# Mutating a nanobody against a Xanthomonadales 2OG-Fe(II) oxygenase

The target, a 2OG-Fe(II) oxygenase from Xanthomonadales, possibly a single domain of it: MGFFYTQIDRYLGEYNARLPMSLPVPTRPLLEDLRIKRYRNDADDRFQPHFDAGDKYANRYMVFLWYLNDVAEGGETEFSDLGIKVQARAGRLLMFPPYWMFQHAGLKPRSNDKYIVSTYMLF

The starting nanobody, a 117-residue VHH: QVQLQESGGGLVQPGGSLRLSCAASGSISSIDVVGWYRQAPGKQREPVAISLSPRYPAYAEPVKGRFTISRDNAQNKVYLQMNSLKPEDTAVYYCWLYSRQRRSNSWGQGTQVTVSS

A model of the two together, with the target as the first chain:
Amino acid sequence: MGFFYTQIDRYLGEYNARLPMSLPVPTRPLLEDLRIKRYRNDADDRFQPHFDAGDKYANRYMVFLWYLNDVAEGGETEFSDLGIKVQARAGRLLMFPPYWMFQHAGLKPRSNDKYIVSTYMLF
Amino acid sequence: QVQLQESGGGLVQPGGSLRLSCAASGSISSIDVVGWYRQAPGKQREPVAISLSPRYPAYAEPVKGRFTISRDNAQNKVYLQMNSLKPEDTAVYYCWLYSRQRRSNSWGQGTQVTVSS
Repeated sequence: MGFFYTQIDRYLGEYNARLPMSLPVPTRPLLEDLRIKRYRNDADDRFQPHFDAGDKYANRYMVFLWYLNDVAEGGETEFSDLGIKVQARAGRLLMFPPYWMFQHAGLKPRSNDKYIVSTYMLF
Repeated sequence: QVQLQESGGGLVQPGGSLRLSCAASGSISSIDVVGWYRQAPGKQREPVAISLSPRYPAYAEPVKGRFTISRDNAQNKVYLQMNSLKPEDTAVYYCWLYSRQRRSNSWGQGTQVTVSS
């Protein structure tokens, strides 16, 4: 069996292999545009608690967030309702559904600027 | 550890174009992240273009629409096409690779790009 896939398809395959669900998260080729986002440590660059699907974004079904650099102090992605903070480490990929159970905030980076790329898989 | 070598930098007038090339000493895996960073004098090194996979480039806002990252997996090379160059693009440009397997960064030595009339 020849299999060719993108990096995103591979990560979604790994996510589905670990999920105890009757139906896997669907694999689709459609993603939103990607851009590098900067959060400055010398400004109040934070992102308030939110979730990513709703209204005109209702077709989002998976979040992908790459951290592009280490941030030693601050800059965590906080899922306060789940009691989880994810530290920014270069190359780390964070995947989660874009719904209200995964509300999250971007905490202010304190040691240095934070750079990420985020995108959303779409129905 | 993969070694990275940049080329293609130089002096160019505003509005001009340059193409940077980065040769890797070993294979670039499809799950590796590759990209280009730049550092202007007195500033922090910043990412300008990142290839998360061959199909999924990401750009910093100041360069979007002007710069295009690409990679040639067969030749283990990464490119940065820079069009409509501005004096603000003057910096040392570094090739970057994150190896997912090794969980480590590799950097090139840098190539100078100067945009000046």

The site combines a helical stretch of the target (Gln7, Ile8, Arg10, Tyr11, Glu14) with a largely hydrophobic patch of strands and loops (Leu34, Ile36, Trp66, Leu68, Tyr115, Val117). The binder's CDR1 meets the helix, CDR2 and the framework cover the patch, and CDR3 reaches target Tyr11 and Gly91. Residues are numbered sequentially along each chain, without an antibody numbering scheme.

Every structure and effect on binding here is a computed estimate, and none has been measured. Each mutant is built from and compared with the template, the best design up to that point.

## 1. Leu52→Ile/Ser53→Ile

This CDR2 mutant ranks better and becomes the template. Like the leucine, binder Ile52 rests against target Leu34, Trp66 and Val117. Ser53 only grazed target Gln7, whereas Ile53 reaches Phe4 and Ile8. The added hydrophobic contact is a plausible source of the gain, although the mutations are not tested separately. Elsewhere, binder Arg100 forms a salt bridge with target Glu14.

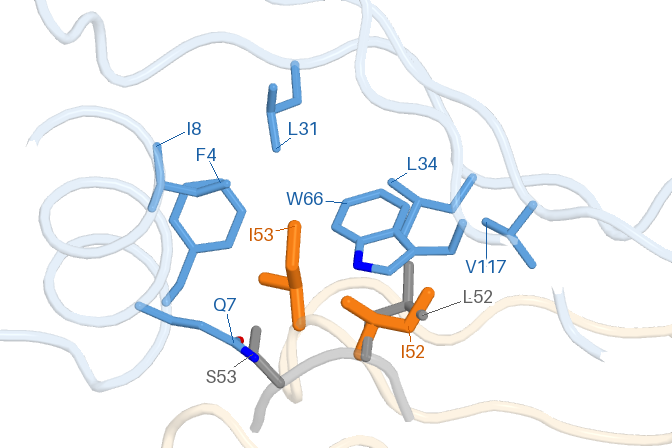
Leu52→Ile/Ser53→Ile near target Phe4, Ile8, Leu34 and Trp66, with old side chains gray, new ones orange and target residues blue. Here and below, any dashes link polar atoms that lie close in one sampled model; the text follows the consensus of the predictions, so the two can differ.

## 2. Arg55→Gln/Arg100→Gln

Replacing both arginines is predicted to improve binding, and the mutant becomes the template. In CDR2, Gln55 keeps little of the arginine's contact with target Phe4. In CDR3, Gln100 gives up the salt bridge to target Glu14 and instead lies against Tyr11, hydrogen bonding to it. A neutral amide may suit this spot beside an aromatic ring, and the salt bridge appears dispensable.

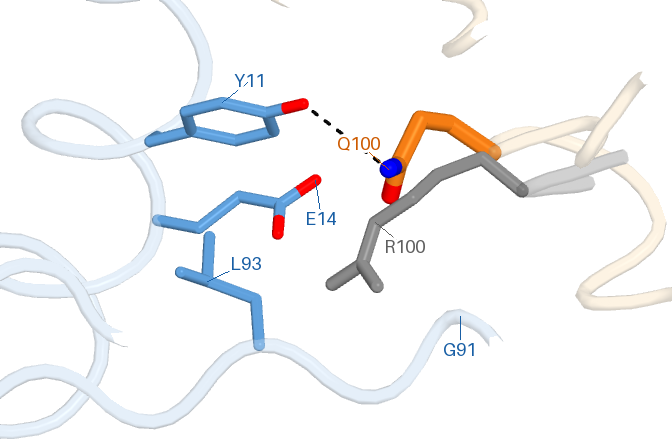
Arg100→Gln beside target Tyr11 and Glu14.

## 3. Pro54→Glu/Tyr56→His

The mutant ranks about level with the template, which is retained. Binder Pro54 had no consistent partner, and Glu54 merely brushes target Gln7. His56 loses the tyrosine's packing against target Leu31 and Leu34, staying only loosely near Tyr5 and Leu34. New contacts elsewhere, including a hydrogen bond between the backbone of binder Ser30 and target Gln7, may compensate.

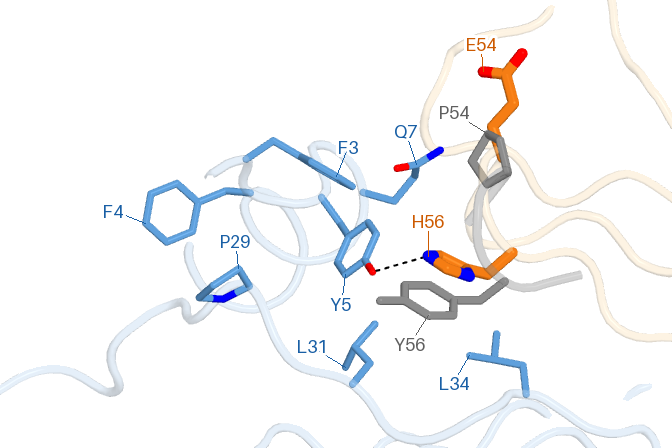
Pro54→Glu/Tyr56→His with target Tyr5, Gln7, Leu31 and Leu34.

## 4. Ser30→Gly/Ile53→Leu

This pair is expected to reduce affinity and is discarded. Gly30 in CDR1 makes a backbone hydrogen bond to target Gln7, while Leu53 keeps the isoleucine's partners, target Phe4 and Ile8, and adds Gln7. The contacts therefore do not explain the loss. Greater loop flexibility from glycine is one possibility.

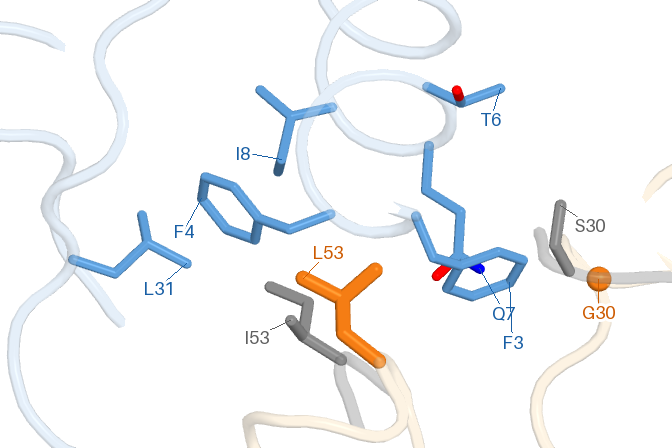
Ser30→Gly/Ile53→Leu near target Phe4, Gln7 and Ile8.

## 5. Tyr56→Phe/Asn105→Trp

The result is a large predicted loss, and the template stands. In the template, binder Tyr56 lies against target Leu31 and Leu34, and Asn105 in CDR3 hydrogen bonds to the backbone of target Ala90. The mutations remove a hydroxyl and swap a small amide for a bulky ring. The mutant cannot be placed reliably on the target, so its contacts cannot be interpreted.

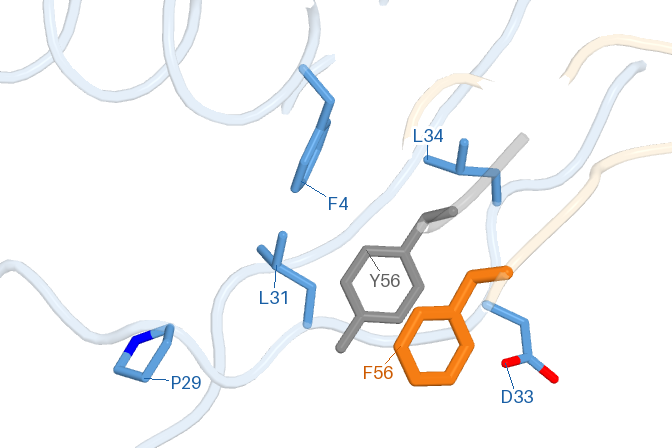
Tyr56→Phe with target Phe4, Leu31 and Leu34.

## 6. Asp32→Gln/Tyr56→Trp

These mutations are predicted to impair binding severely and are dropped. Binder Asp32 had only marginal contact with target Gln7, while Tyr56 sat against Leu31 and Leu34. Again no dependable binding geometry emerges. Tryptophan may fit this surface poorly, but removing the CDR1 charge could also matter.

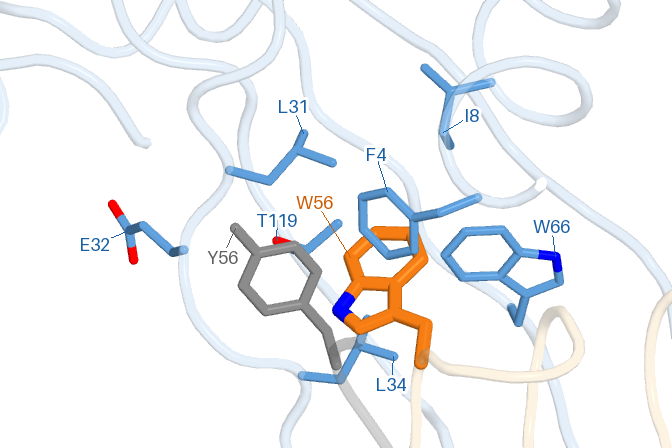
Tyr56→Trp among target Phe4, Leu31, Leu34 and Trp66.

## 7. Ile31→Tyr/Asp32→Lys

This CDR1 mutant ranks far worse and is rejected. Binder Ile31 nestled against target Thr6, Gln7 and Arg10, with a backbone hydrogen bond to Gln7, whereas Tyr31 finds no stable partner. Lys32 brings a positive charge close to target Arg10. Lost packing and charge repulsion probably combine here.

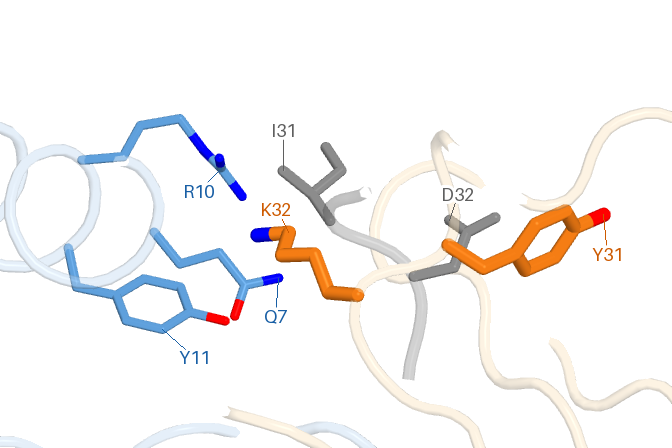
Ile31→Tyr/Asp32→Lys near target Gln7, Arg10 and Tyr11, with the old binder laid onto the new pose.

## 8. Val33→Met/Ile52→Thr

A predicted loss follows, so neither mutation is kept. Binder Met33 reaches target Trp66, which the valine did not. Thr52 still touches Trp66 and makes a backbone hydrogen bond to target Gln7, but lets go of Leu34 and Val117. Threonine is branched like isoleucine, yet smaller and polar, and it probably covers this hydrophobic patch less well.

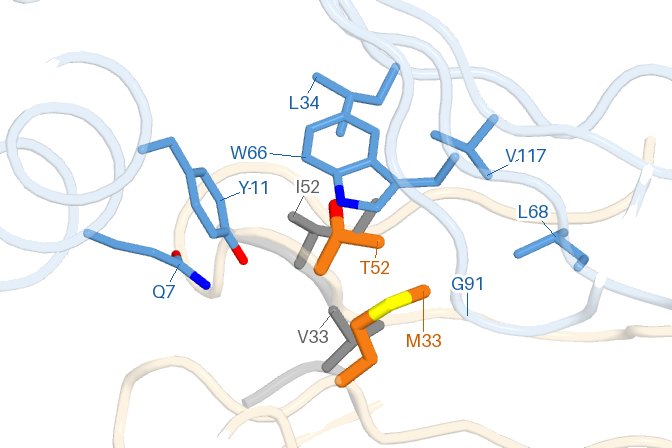
Val33→Met/Ile52→Thr with target Gln7, Leu34, Trp66 and Val117.

## 9. Ile31→Tyr/Ile52→Met

Predicted binding is essentially unchanged, and the template stays. Binder Tyr31 again lacks the isoleucine's helix contacts. Met52 keeps target Leu34 and Trp66 and trades Val117 for Phe3 and Phe4. The nanobody shifts, bringing its Val33 against target Phe3 and Trp66 but breaking the hydrogen bond from its Tyr37 to the target Leu68 backbone. New hydrophobic contacts in this altered pose may offset the losses.

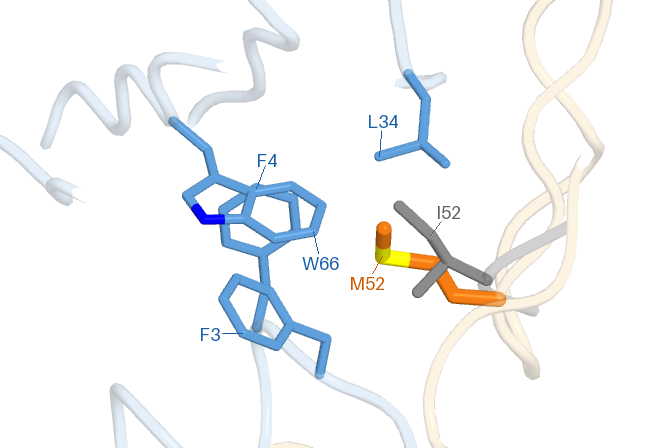
Ile52→Met with target Phe3, Phe4, Leu34 and Trp66, the old binder laid onto the new pose.

## 10. Tyr56→His/Tyr59→Met

This CDR2 pair is expected to enhance affinity and becomes the template. Binder His56 leaves target Leu31 and Leu34 for Tyr5, where its ring both packs and hydrogen bonds. Met59 lacks the tyrosine's backbone hydrogen bond with target Ile36, although binder Ala58 now contacts that residue. His56 brought no gain alongside Glu54 in mutant 3, so its value seems to depend on its neighbors, and Met59 may share the credit.

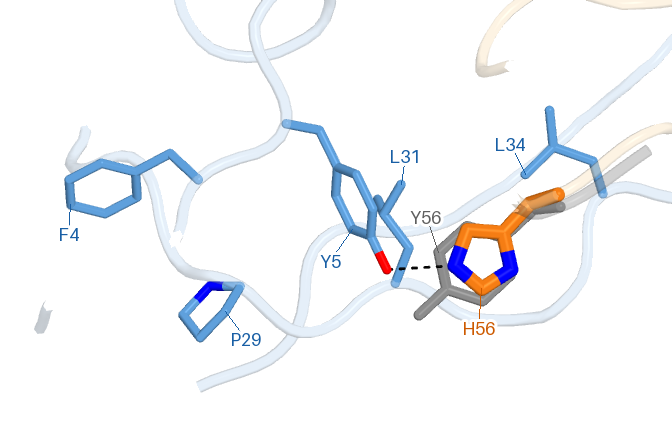
Tyr56→His with target Tyr5, Leu31 and Leu34.

## 11. Ile52→Leu/Tyr98→Phe

The mutant is predicted to diminish binding sharply and is set aside. Binder Leu52 retains target Leu34, Trp66 and Val117, and Phe98 in CDR3 still covers target Gly91. Elsewhere, binder Ile31 loses its backbone hydrogen bond to target Tyr11, and binder Trp96 leaves Gly91. The mutated residues' own contacts do not explain so large an effect.

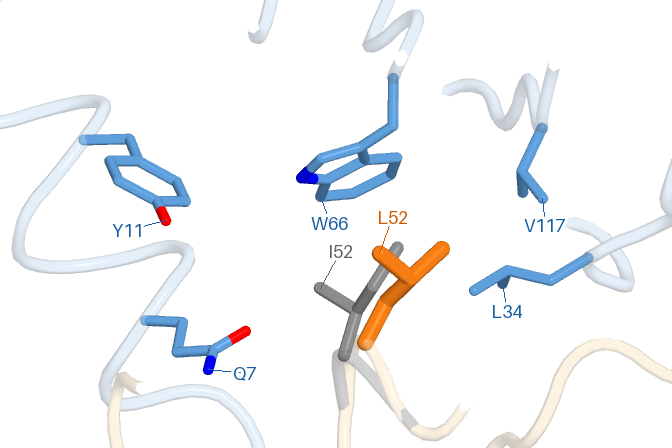
Ile52→Leu against target Leu34, Trp66 and Val117.

## 12. Ile50→Val/Pro57→Glu

These CDR2 mutations rank far worse, leaving the template in place. Binder Val50 keeps target Leu68 but exchanges Val117 for Ile36. Glu57, like the proline, only skims target Leu34. However, binder Ile53 and His56 both lose target Tyr5, which suggests that removing the rigid proline or shortening residue 50 disturbs the loop.

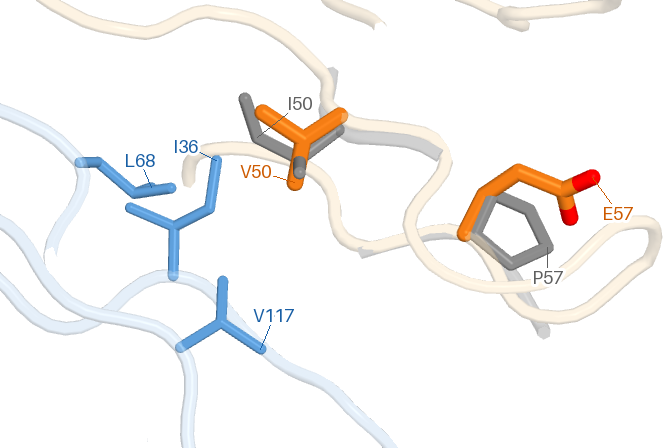
Ile50→Val/Pro57→Glu with target Ile36, Leu68 and Val117.

## 13. His56→Tyr/Asn105→Met

Here the predicted loss is large, and the mutant is discarded. Binder Tyr56 settles against target Phe4, abandoning the histidine's partner, Tyr5. Met105 still touches target Ala90 but cannot reproduce the asparagine's hydrogen bond. Binder Tyr98 picks up a hydrogen bond to the Ala90 backbone, apparently too little to compensate, especially as binder Ile31 and Tyr37 also lose hydrogen bonds.

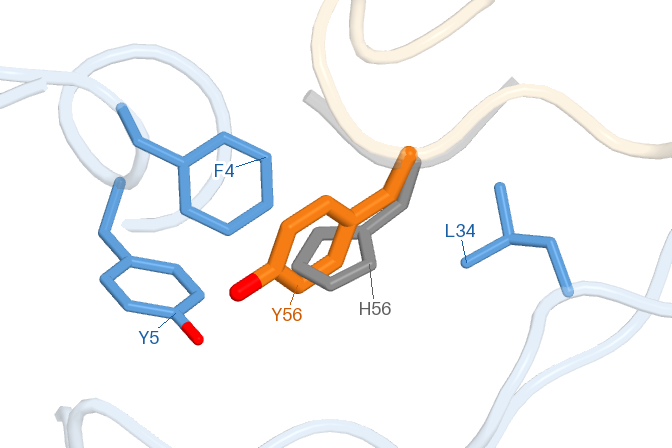
His56→Tyr near target Phe4, Tyr5 and Leu34.

## 14. His56→Met/Ala58→Tyr

This pair is expected to reduce affinity greatly and is not kept. In the template, binder His56 hydrogen bonds to target Tyr5, and the small Ala58 sits among target Leu34, Ile36 and Val117. The mutant's placement is too uncertain to analyze. Tyrosine probably crowds the alanine's space, while methionine lacks the histidine's polar ring.

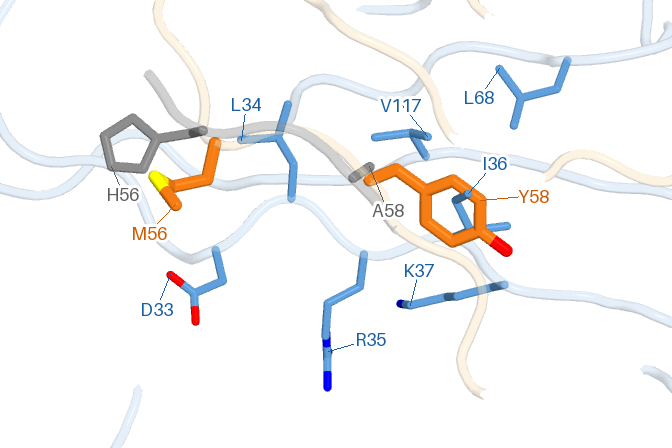
His56→Met/Ala58→Tyr near target Leu34, Ile36 and Val117, with the mutant laid onto the template's pose.

## 15. Ile50→Thr/Tyr98→His

The mutant ranks far below the template and is rejected. Binder Ile50 had contacted target Leu68 and Val117, and Tyr98 had covered Gly91. Both replacements are smaller and more polar, which may weaken packing in two separate areas, but there is no trustworthy model of the complex to check this against.

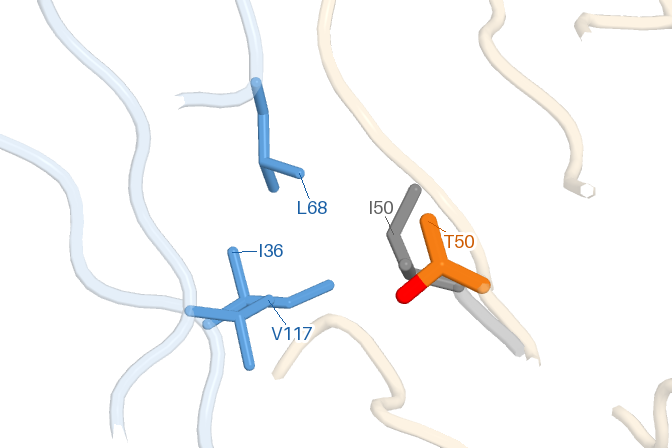
Ile50→Thr near target Ile36, Leu68 and Val117, with the mutant laid onto the template's pose.

## 16. Tyr98→Trp/Asn105→Arg

These CDR3 mutations are predicted to impair binding strongly, so the template remains. Binder Trp98 stays on target Gly91 and adds a hydrogen bond to its backbone. Arg105 trades the hydrogen bond to target Ala90 for a salt bridge with Asp70. Meanwhile binder Trp96 loses target Gly91, and binder Ile31 loses its packing against target Gln7. Attractive new bonds may not repay the disturbance to existing packing.

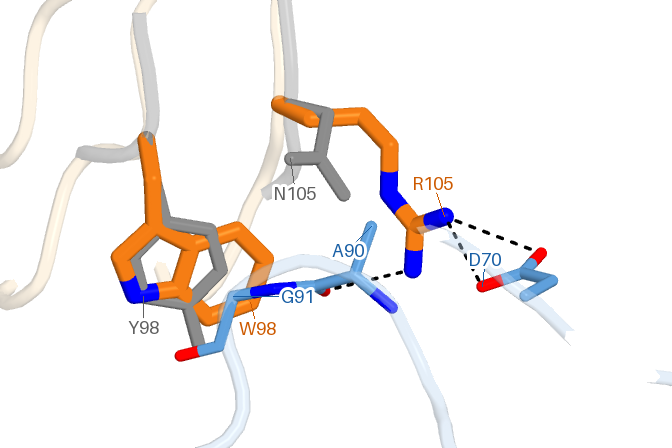
Tyr98→Trp/Asn105→Arg with target Asp70, Ala90 and Gly91.

## 17. Ile53→Ser/His56→Tyr

Restoring these starting residues gives a large predicted loss, and both reversions are dropped. Binder Ile53 had contacted target Tyr5 and Ile8, and His56 had engaged Tyr5. Now Ser53 touches target Phe4, and Tyr56 touches Phe4 and Leu34. Binder Ile52 also slips off target Val117. The result supports a joint role for Ile53 and His56 around Tyr5.

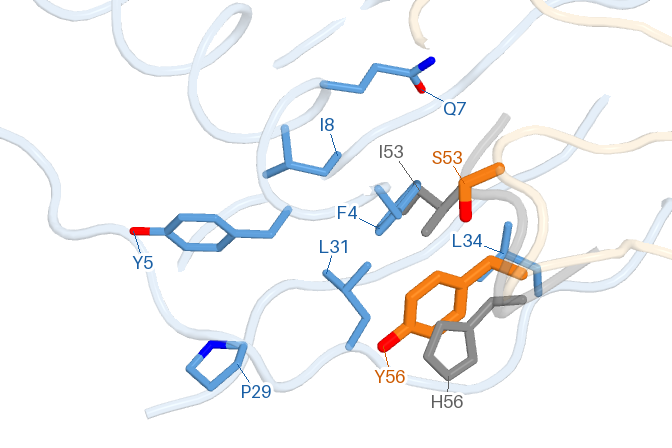
Ile53→Ser/His56→Tyr with target Phe4, Tyr5, Ile8 and Leu34.

## 18. Ser30→Asn/Asn105→Gly

The mutant ranks worse and is not adopted. Binder Asn30 loses the backbone hydrogen bond to target Gln7, and Gly105 has no side chain to engage target Ala90. Binder Asp32 gains a salt bridge with target Arg10 and a hydrogen bond to Tyr11, but neighboring Ile31 loses its hold on Gln7 and Tyr11. The exchange appears unfavorable overall.

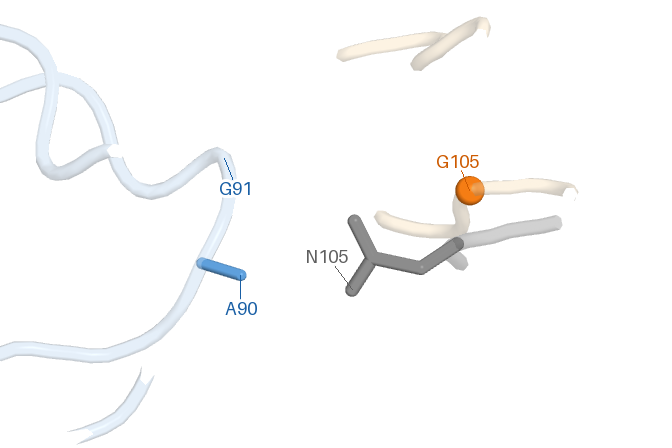
Asn105→Gly beside target Ala90 and Gly91.

## 19. Ser30→Arg/Ile53→Leu

This pair is predicted to diminish binding, and the template is retained. Binder Arg30 loses the backbone hydrogen bond to target Gln7, and Leu53 leaves Tyr5 and Ile8. Both only graze the target's N-terminus, and binder His56 also separates from target Tyr5. Leu53 has now appeared in two poorer mutants, though each time with a mutation at position 30.

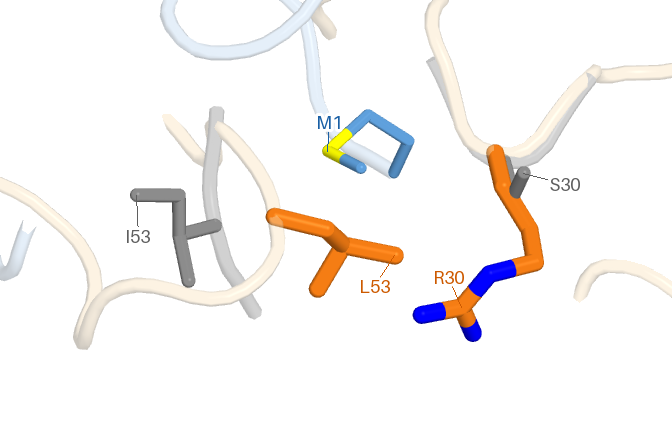
Ser30→Arg/Ile53→Leu with target Met1, the old binder laid onto the new pose.

## What the target asks of a binder

The best design is mutant 10: QVQLQESGGGLVQPGGSLRLSCAASGSISSIDVVGWYRQAPGKQREPVAISIIPQHPAMAEPVKGRFTISRDNAQNKVYLQMNSLKPEDTAVYYCWLYSQQRRSNSWGQGTQVTVSS

It carries Leu52→Ile/Ser53→Ile/Arg55→Gln/Tyr56→His/Tyr59→Met/Arg100→Gln, ranks far better than the starting nanobody and has a confidently predicted interface.

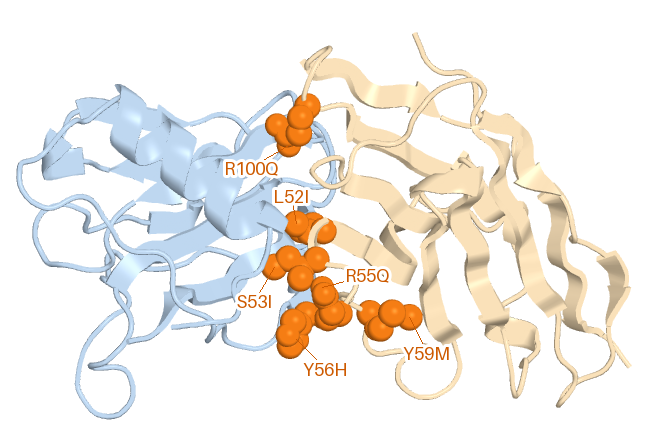
The final complex, with the target pale blue, the binder pale orange and side chains that differ from the start as orange spheres.

Because every mutant changes two residues, preferences at single positions are inferences. The predictions favor hydrophobic cover for target Leu34, Ile36, Trp66, Leu68 and Val117, supplied by binder Ile50, Ile52 and a small Ala58. Framework Pro47 and Tyr37, neither of which is mutated here, add packing and a hydrogen bond to the target Leu68 backbone.

Near the target's N-terminus, the favored arrangement is binder Ile53 against Tyr5 and Ile8, with His56 hydrogen bonded to Tyr5 and accompanied by Met59. Along the target helix, it is binder Ser30 at Gln7, aliphatic Ile31 against Gln7 and Arg10, and neutral Gln100 against Tyr11. At target Ala90 and Gly91, the predictions favor the binder's aromatic Trp96 and Tyr98 and the small amide of Asn105, since every mutant altering position 98 or 105 ranks lower.

The predictions argue against polar residues at binder positions 50 and 52, bulk at 58, a positive charge beside target Arg10 and loss of binder Pro57. They favor preserving this fitted arrangement over adding an isolated salt bridge or hydrogen bond at its expense.